# Reshaping a nanobody against an archaeal arsenate reductase

The surface this nanobody covers on its target, an archaeal arsenate reductase of the glutaredoxin type, consists of a helix, a short strand and their neighbouring loops. All structures and binding effects described here come from computation rather than measurement.

Target: MKYYHNPRCSKSRQGLEFIPSNCKIILYLKEDVSADDYASILQRYDGNVLDLLRNQELPAKGVNFNSYRIDELAEFLTQNPIVLQRPILDDGESIIIGRPVENISTHLNI

Starting nanobody: QVQLQESGGGLVQAGGSLRLSCAASGSLDGIYMEGWYRQAPGKQRELVAAIIGGKYTAYANSVKGRFTISRDNAANTVYLQMNSLKPEDTAVYYCNVETAITEDTDAEYWGQGTQVTVSS

A model of the two together, with the target as the first chain:
């Protein structure tokens, strides 16, 4: 189980309250996340891949992400990790975006 | 305001140990992340270890299993126990604290750094 966390984001801090103590916390803005790890998130998300992107961020402005393959988007995220939506819970099967943060507690049956 | 004072750096032979300390003073409410970064000559500053939300710990892959971060709440001090030191651990080590000032305002504080030199 992995939790993609931005400590400066209040929703990311709120979602952390639901996370089991054995969960690996990934500080994706402070440590390198591989293109393969991003691609895995993008491929396994059950929804519109664009939900995983913060298109208001400067690197995302004017970019047509609909034209990107998954591998291109994963590479973009390695270079522009601020564009990744947060928080993200990866329980090994499902990708859950904690917006609203209750998506996490509902998924974990809390 | 938060003030951070690092100590415990020095010169040590490979395979040795050091313990870094970071004493915090000032307005300590709202701390949600605290930890250690390091910067070697010619490299970017990198995260070494962190305590997140007072509960979780995170480590860089290069130090995992060798370094341990801990906190003494009564002393408002964060420690980095560094075992099995290698020459590549040579760097200036910086203490860092992030706090929530208001719901919409955060602050980040840094110590001045302490030199760790590991000789072969």
């Amino acid at each position: 189980m992995k939790y993609y966390h931005n400590p400066r984001c209040s929703k990311s801090r709120q979602g952390l309250e639901f996370i089991p103590s054995n969960c690996k916390i990934i500080l994706y803005l402070k440590e390198d996340v591989s293109a393969d790890d991003y691609a895995s998130i993008l491929q396994r998300y059950d929804g519109n891949v664009l939900d995983l992107l913060r298109n208001q961020e400067l690197p995302a402005k004017g970019v047509n992400f609909n034209s990107y393959r998954i591998d291109e988007l994963a590479e973009f995220l390695t270079q522009n990790p601020i564009v990744l939506q947060r928080p993200i819970l990866d329980d090994g099967e499902s990708i859950i975006i904690g917006r609203p943060v209750e998506n996490i507690s509902t998924h974990l049956n809390i | 305001q938060v003030q951070l004072q690092e100590s415990g750096g020095g010169l040590v032979q490979a395979g040795g140990s050091l313990r870094l300390s970071c004493a915090a003073s000032g307005s300590l409410d709202g701390i949600y992340m605290e930890g250690w970064y390091r910067q070697a000559p010619g490299k970017q500053r990198e995260l070494v270890a962190a305590i997140i939300g007072g509960k979780y710990t995170a480590y860089a892959n290069s130090v995992k299993g060798r370094f341990t971060i801990s906190r003494d709440n009564a002393a408002n001090t964060v420690y980095l126990q560094m075992n099995s030191l290698k020459p590549e651990d040579t760097a200036v080590y910086y203490c860092n604290v992030e706090t929530a000032i208001t719901e919409d305002t955060d602050a980040e504080y840094w110590g001045q750094g302490t030199q760790v030199t590991v000789s072969s």

Numbering is sequential along each chain and follows no antibody scheme. The nanobody's CDR1 lies over target P7, R13, L27 and K30, its CDR2 over the stretch from target L16 to L27, and its CDR3 against target R8 and K30. Every swap is in the nanobody. Each mutant is built on and compared with the reference, the best design so far, which is initially the starting sequence.

## Mutant 1: Y56A

Y56 in CDR2 rests against target L16, S21 and I25 and hydrogen-bonds to the backbone of L16 and I19. In complex with the target, Y56A is predicted to reduce affinity sharply. No reliable binding arrangement emerges, which suggests that the large side chain anchors the nanobody.

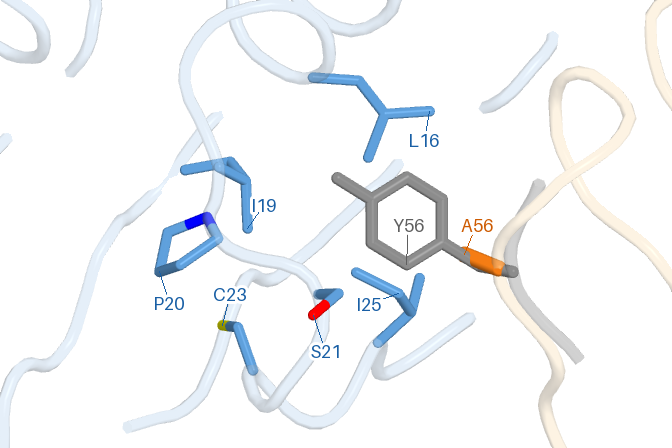
Y56A beside target L16, I19, S21 and I25, with the old side chain gray, the new one orange and target residues blue. In every panel, a dashed line is a polar contact in that particular model; the description keeps to bonds found in a majority of the models.

## Mutant 2: Y56F

This swap keeps the same ring but removes the hydroxyl that bonds to the target backbone. Modelled against the target, Y56F gains affinity and becomes the reference. F56 contacts target L16, I19, P20, S21 and I25. In this largely nonpolar patch, a closer fit apparently outweighs the lost hydrogen bonds.

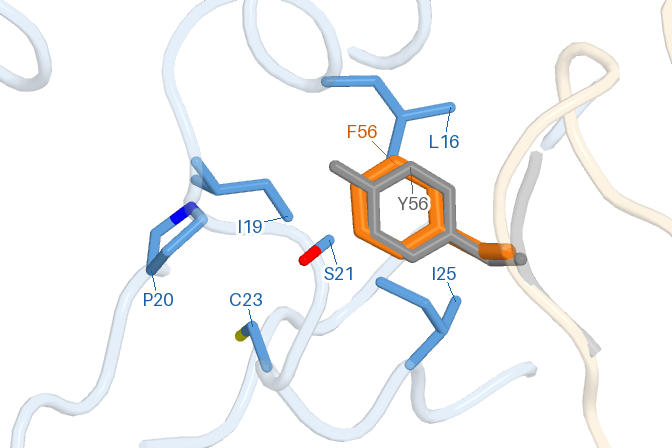
Y56F among target L16, I19, P20, S21 and I25.

## Mutant 3: E108Q

E108 in CDR3 forms a salt bridge with target R8. In the model, E108Q looks like a worse binder than the reference. Q108 only grazes R8, and the bridge from nanobody E98 to R8 also disappears. Glutamine has nearly the shape of glutamate, so the missing charge is the likely cause.

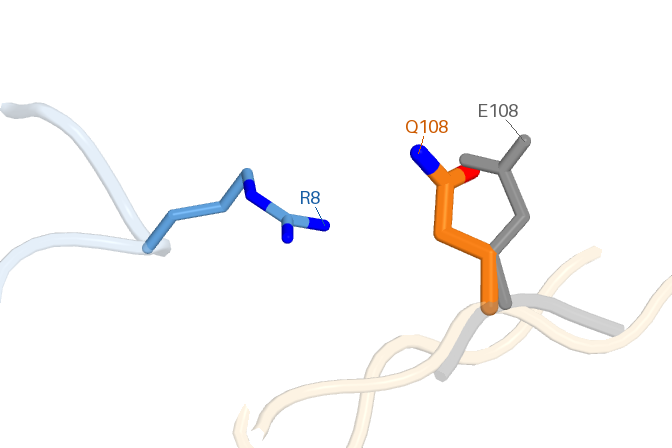
E108Q near target R8.

## Mutant 4: G53D

G53 in CDR2 makes only glancing contact with target L16. The computed outcome for G53D is essentially flat, and the reference stands. D53 leans on L16, but a carboxylate probably has little to gain from a leucine.

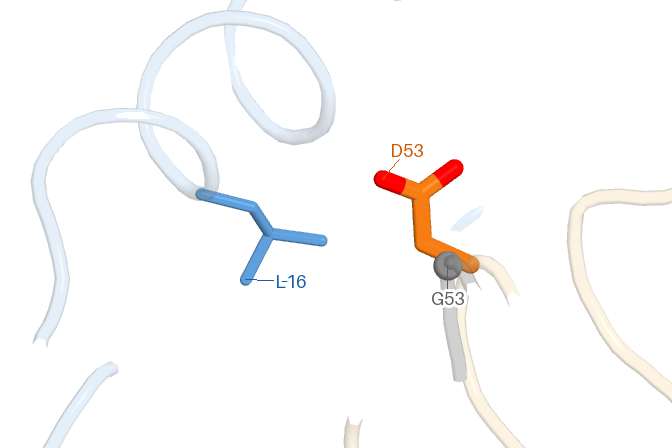
G53D beside target L16.

## Mutant 5: M33E

M33 in CDR1 lies against target P7, L27 and K30. M33E is predicted to be a strongly affinity-reducing change. E33 retains P7 and forms a salt bridge with K30, but loses L27. The ion pair seems a poor return for placing a charge among nonpolar groups.

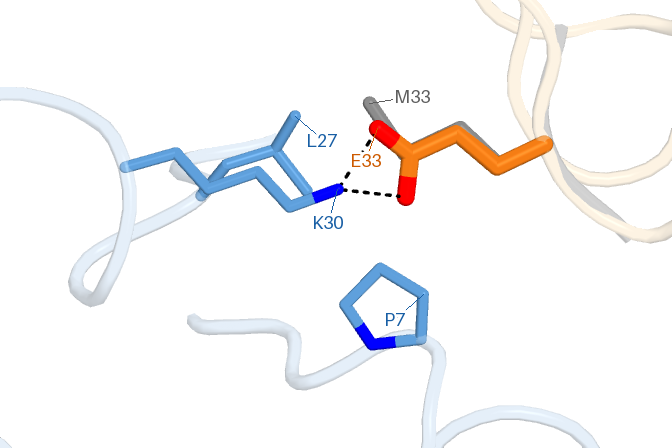
M33E with target P7, L27 and K30.

## Mutant 6: Y32F, F56L, A58I, D106I

In the reference, Y32 of CDR1 contacts target P7, R8 and R13, and F56 fills the patch around target L16. A58 of CDR2 brushes target I25 and L27, while D106 of CDR3 brushes target R8 and R13. Together, the swaps give a predicted loss in affinity.

F32 and I106 behave much like their predecessors, I58 reaches target L27, and nanobody E103 gains a hydrogen bond to target S10. However, L56 misses target I19 and P20, and nanobody I52 leaves target I25. Looser CDR2 packing is a plausible cause, though no swap is isolated.

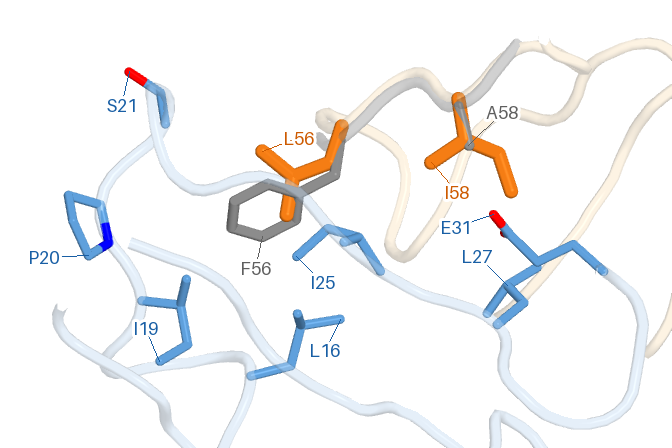
F56L and A58I with target L16, I19, P20, I25 and L27.

## Mutant 7: F56P

F56 spans the target patch from L16 to I25. F56P is expected to bind far worse than the reference. As with alanine, the model finds no dependable placement. Proline removes the aromatic ring and may also distort CDR2.

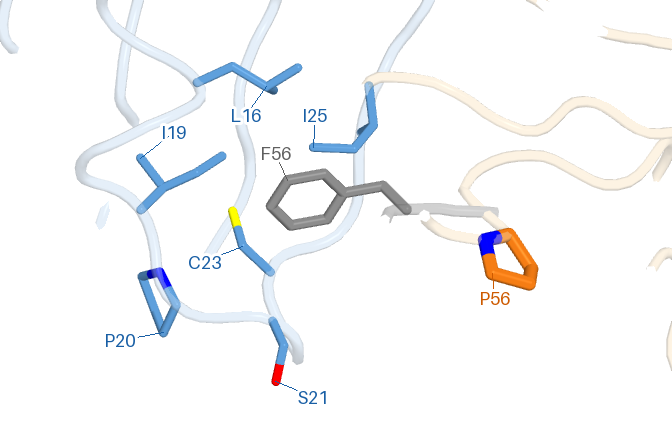
F56P laid onto the earlier design's pose, near target L16, I19, P20 and I25.

## Mutant 8: G53A

This swap adds a methyl group to the glycine that skims target L16. The computed outcome is strongly negative for binding. A53 still only skims L16, so the contacts do not explain the result. Simple crowding is unconvincing, since the larger aspartate is tolerated.

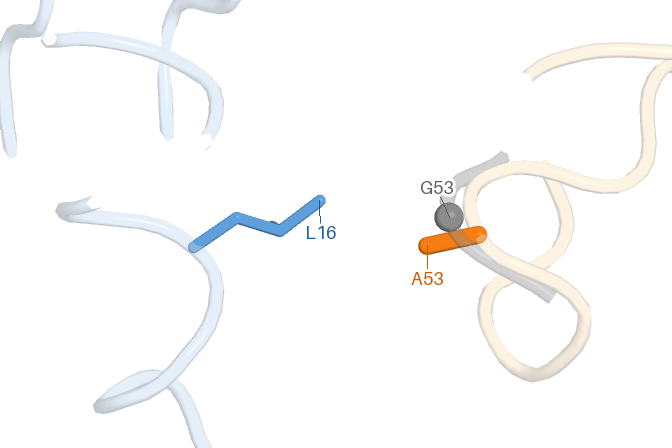
G53A beside target L16.

## Mutant 9: Y32P, G53L, D106I, E108Y

Y32 contacts target P7, R8 and R13, and G53 lies near target L16. D106 grazes target R8 and R13, while E108 pairs with R8. The combination is predicted to reduce affinity greatly.

Neither P32 nor L53 holds a lasting contact. I106 rests on target R8, but Y108 scarcely reaches it, and the nanobody's E98 bridge to R8 goes too. Nanobody I52 and F56 also lose some packing, while A58 and E103 gain contacts. The lost bridges echo E108Q, but any of the swaps could contribute.

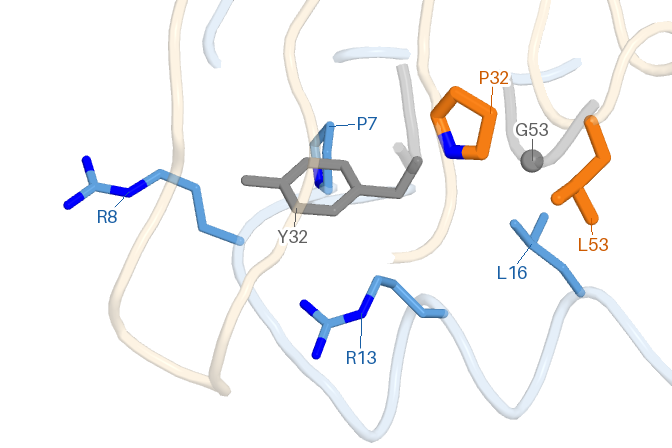
Y32P and G53L with target P7, R8, R13 and L16.

## Mutant 10: M33I

Here the methionine touching target P7, L27 and K30 gives way to another hydrophobic residue. Modelled against the target, M33I shows a large loss in affinity. I33 keeps only P7, and nanobody F56 loses target P20. Shape appears to matter too: isoleucine branches close to the backbone and lacks methionine's reach.

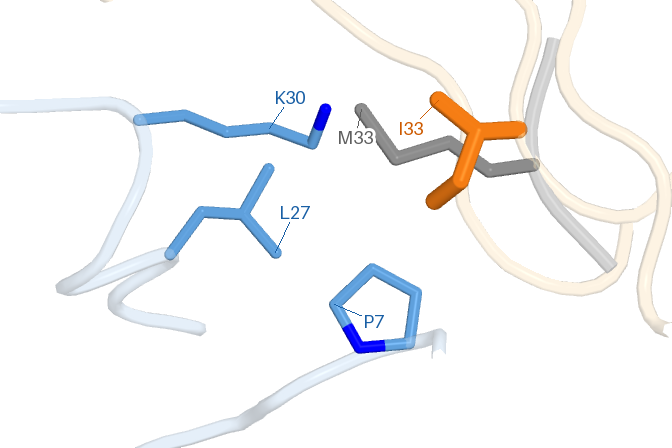
M33I with target P7, L27 and K30.

## Mutant 11: E98L

E98 in CDR3 forms salt bridges with target R8 and K30. E98L looks like a better binder in the model and becomes the reference. L98 nestles against target P7 and R8. Nanobody E108 picks up a bridge to K30, while framework Y37 loses its hydrogen bond to that lysine. Leucine probably suits the proline ring and the arginine's hydrocarbon stem, with E108 still supplying charge.

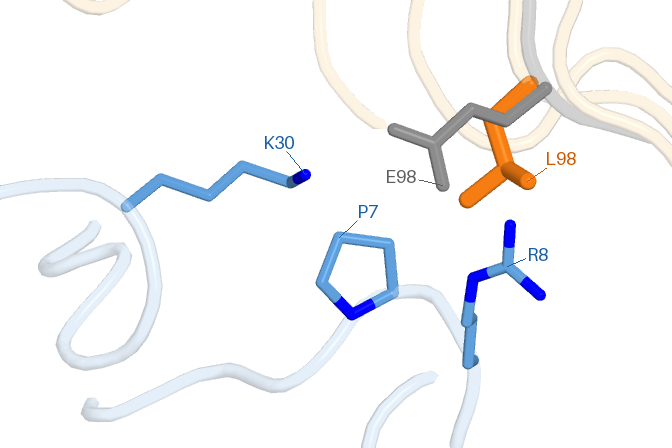
E98L with target P7, R8 and K30.

## Mutant 12: Y32V, M33L, F56Y, D106V

Y32 now contacts target P7 and R13, and M33 contacts target P7 and L27. F56 occupies its usual patch, and D106 forms a salt bridge with target R8. The computed outcome is about flat, so the reference stays.

V32 keeps target R13, L33 keeps P7 and V106 rests on R8. Y56 bonds to the backbone of target I19 but loses P20. Framework Y37 and L47 close on target K30 as E108's bridge to it disappears, and nanobody E103 gains a backbone hydrogen bond with target R13. Gains and losses may cancel.

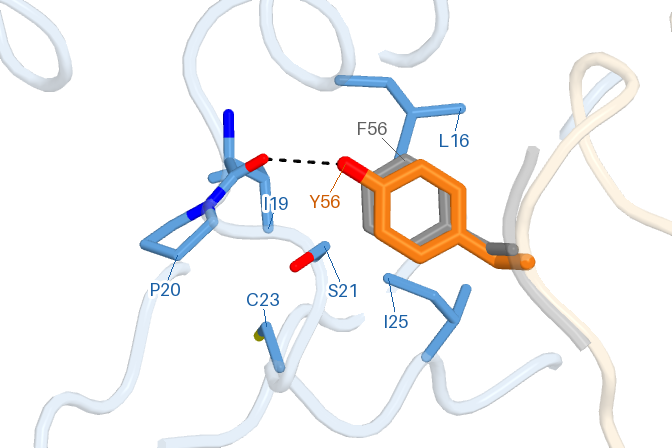
F56Y among target L16, I19, P20, S21 and I25.

## Mutant 13: Y32V, M33L, A58Y, D106V

The same swaps replace Y32 and M33 around target P7 and D106 at target R8. This time F56 stays, and A58, which just brushes target I25, becomes tyrosine. The mutant is predicted to enhance affinity, and all four swaps carry forward.

Y58 covers target L27 and E31, L33 touches P7 and L27, and V32 and V106 sit on R13 and R8 respectively. Framework Y37 and L47 engage target K30, and nanobody E103 makes its backbone bond with R13, although L98 loses target P7 and E108 loses K30. The advantage over mutant 12 could come from adding Y58, keeping F56, or both.

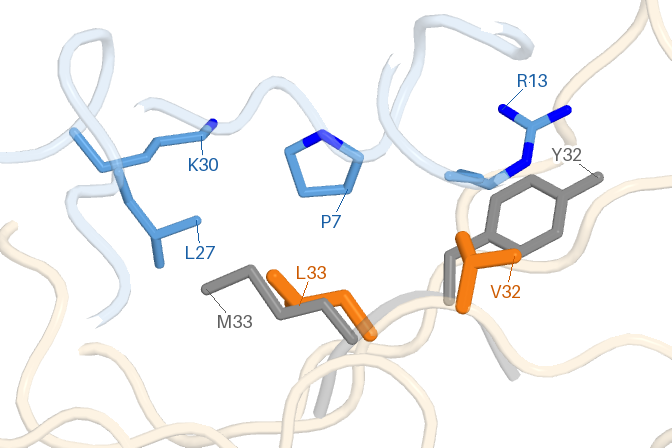
M33L and Y32V with target P7, R13, L27 and K30.

## Mutant 14: L33G, Y58R, E103D, V106I

L33 contacts target P7 and L27, and Y58 contacts target L27 and E31. In CDR3, E103 meets target S10 and R13, and V106 meets target R8. The set gives a predicted loss in affinity.

D103 and I106 preserve the old contacts. R58 forms a salt bridge with target E31 and bonds to the backbone of I25, but G33 has no stable partner. Nanobody Y37's hydrogen bond and L47's contact with target K30 also go. Uncovering target L27 may cost more than the new polar contacts return.

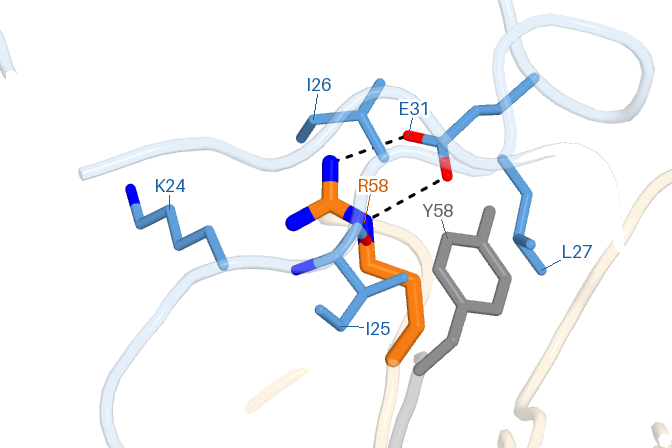
Y58R with target I25, L27 and E31.

## Mutant 15: E108W

E108 holds the reference's salt bridge to target R8. E108W looks like a far worse binder in the model. W108 lies against R8, while nanobody L33 loses target L27 and Y37 loses its bond to target K30. As with glutamine, an uncharged side chain seems unable to replace the carboxylate.

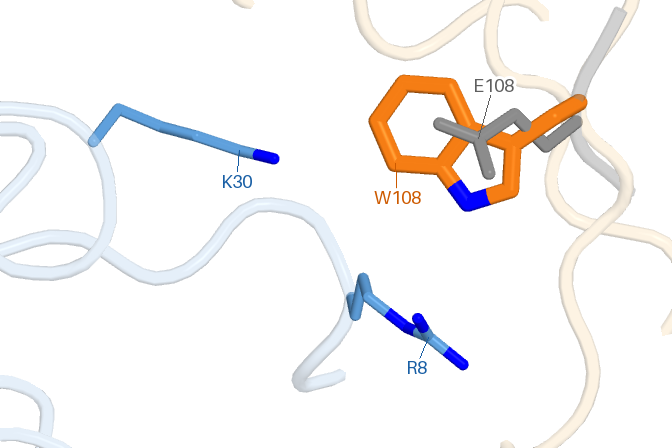
E108W with target R8 and K30.

## Mutant 16: F56W

This swap enlarges the ring that contacts target L16, I19, P20, S21 and I25. The computed outcome is roughly flat, and F56 stays. W56 keeps most of that packing and hydrogen-bonds to the backbone of P20 and S21, while nanobody L33 loses target L27. The patch apparently accepts a larger aromatic without rewarding it.

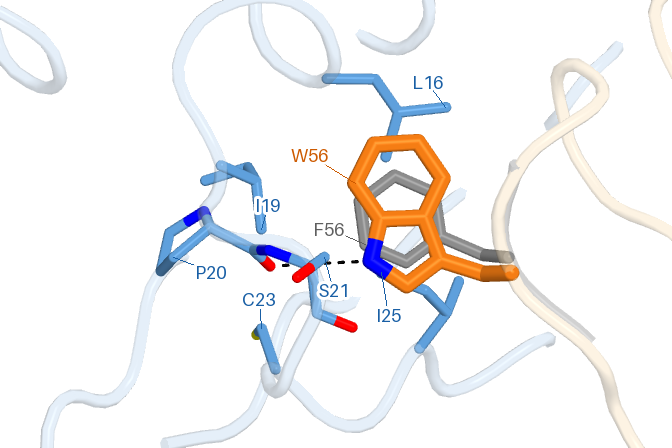
F56W among target L16, I19, P20, S21 and I25.

## Mutant 17: I101P

I101 in CDR3 has no persistent contact with the target. I101P is predicted to enhance affinity and becomes the reference. P101 has no such contact either, but nanobody A100 now meets target R13, L98 regains target P7, and L33 trades target L27 for K30. Proline restricts the backbone and may hold CDR3 in a favorable shape.

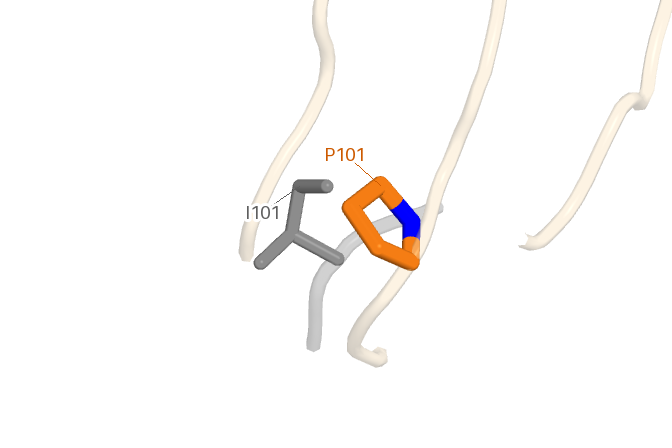
I101P, with no target residue close enough to be drawn.

## Mutant 18: V32M, L33F, L98I, E103F

V32 contacts target R13, L33 contacts target P7 and K30, and L98 contacts target P7 and R8. E103 lies on target S10, with a backbone hydrogen bond to R13 and another hydrogen bond to Q14. Modelled together, the swaps lose affinity.

M32 and F33 keep the same partners, but I98 misses target P7, and F103 touches target Q14 without bonding to it. Either loss might matter, and the swaps cannot be separated.

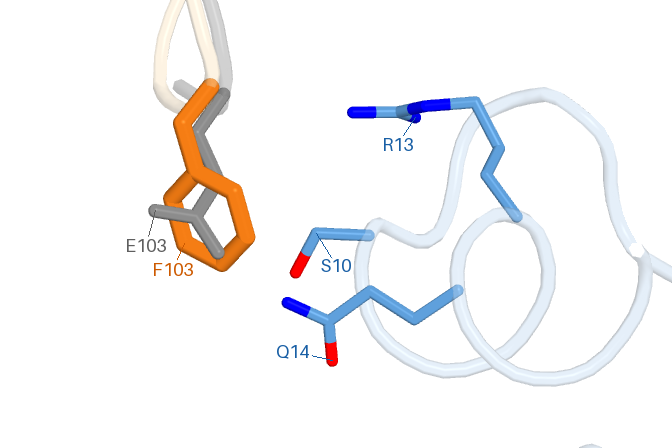
E103F with target S10, R13 and Q14.

## Mutant 19: L98Q

L98 sits against target P7 and R8. L98Q is expected to bind far worse than the reference. Q98 only grazes target P7, R8 and K30, and nanobody E108 loses its bridge to R8, though V32 gains P7. Glutamine offers neither leucine's nonpolar surface nor glutamate's charge, which probably explains its poor showing.

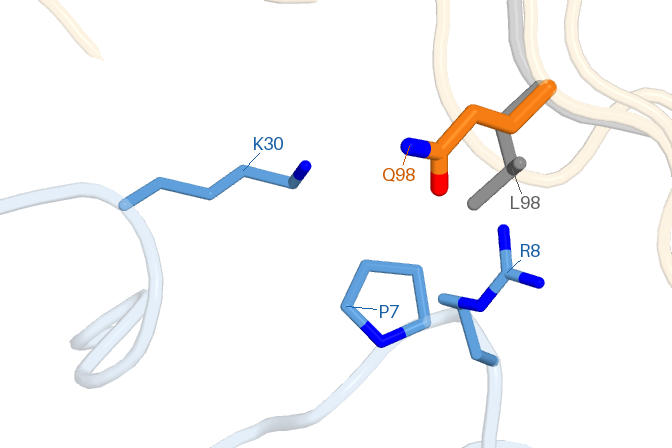
L98Q with target P7, R8 and K30.

## What the predictions favor

The best design is mutant 17, which carries Y32V, M33L, Y56F, A58Y, E98L, I101P and D106V. It is predicted to bind far better than the starting nanobody, with a confidently modelled interface.

Final nanobody: QVQLQESGGGLVQAGGSLRLSCAASGSLDGIVLEGWYRQAPGKQRELVAAIIGGKFTYYANSVKGRFTISRDNAANTVYLQMNSLKPEDTAVYYCNVLTAPTEDTVAEYWGQGTQVTVSS

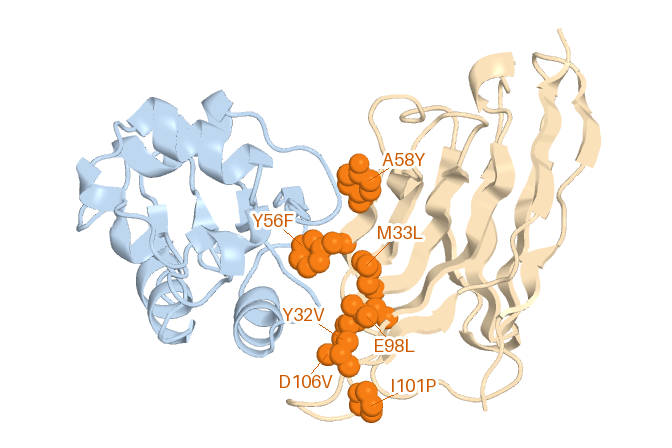
The whole final complex, with the target pale blue, the nanobody pale orange and side chains that differ from the start as orange spheres.

The predictions favor an aromatic anchor at nanobody position 56, in the patch formed by target L16, I19, P20, S21 and I25. Phenylalanine and tryptophan perform about equally, and phenylalanine improves on tyrosine. Around target P7 and R8, they favor leucine at nanobody position 98 alongside a negative charge at 108. Position 33 suits methionine or leucine, and proline at 101 seems to help indirectly.

Nanobody V32, Y58 and V106 supply packing against target R13, E31 and R8 respectively, although they arrive with L33 and their separate worth is unknown. Nanobody Y37 and L47 at target K30, I52 at target I25 and L27, and E103 along the helix complete the main contacts.

The predictions argue against alanine or proline at nanobody position 56, glutamate or isoleucine at 33, alanine at 53, glutamine at 98, and removing the charge at 108. On this surface they favor well-fitted nonpolar side chains and a retained salt bridge to target R8 over simply adding polar contacts.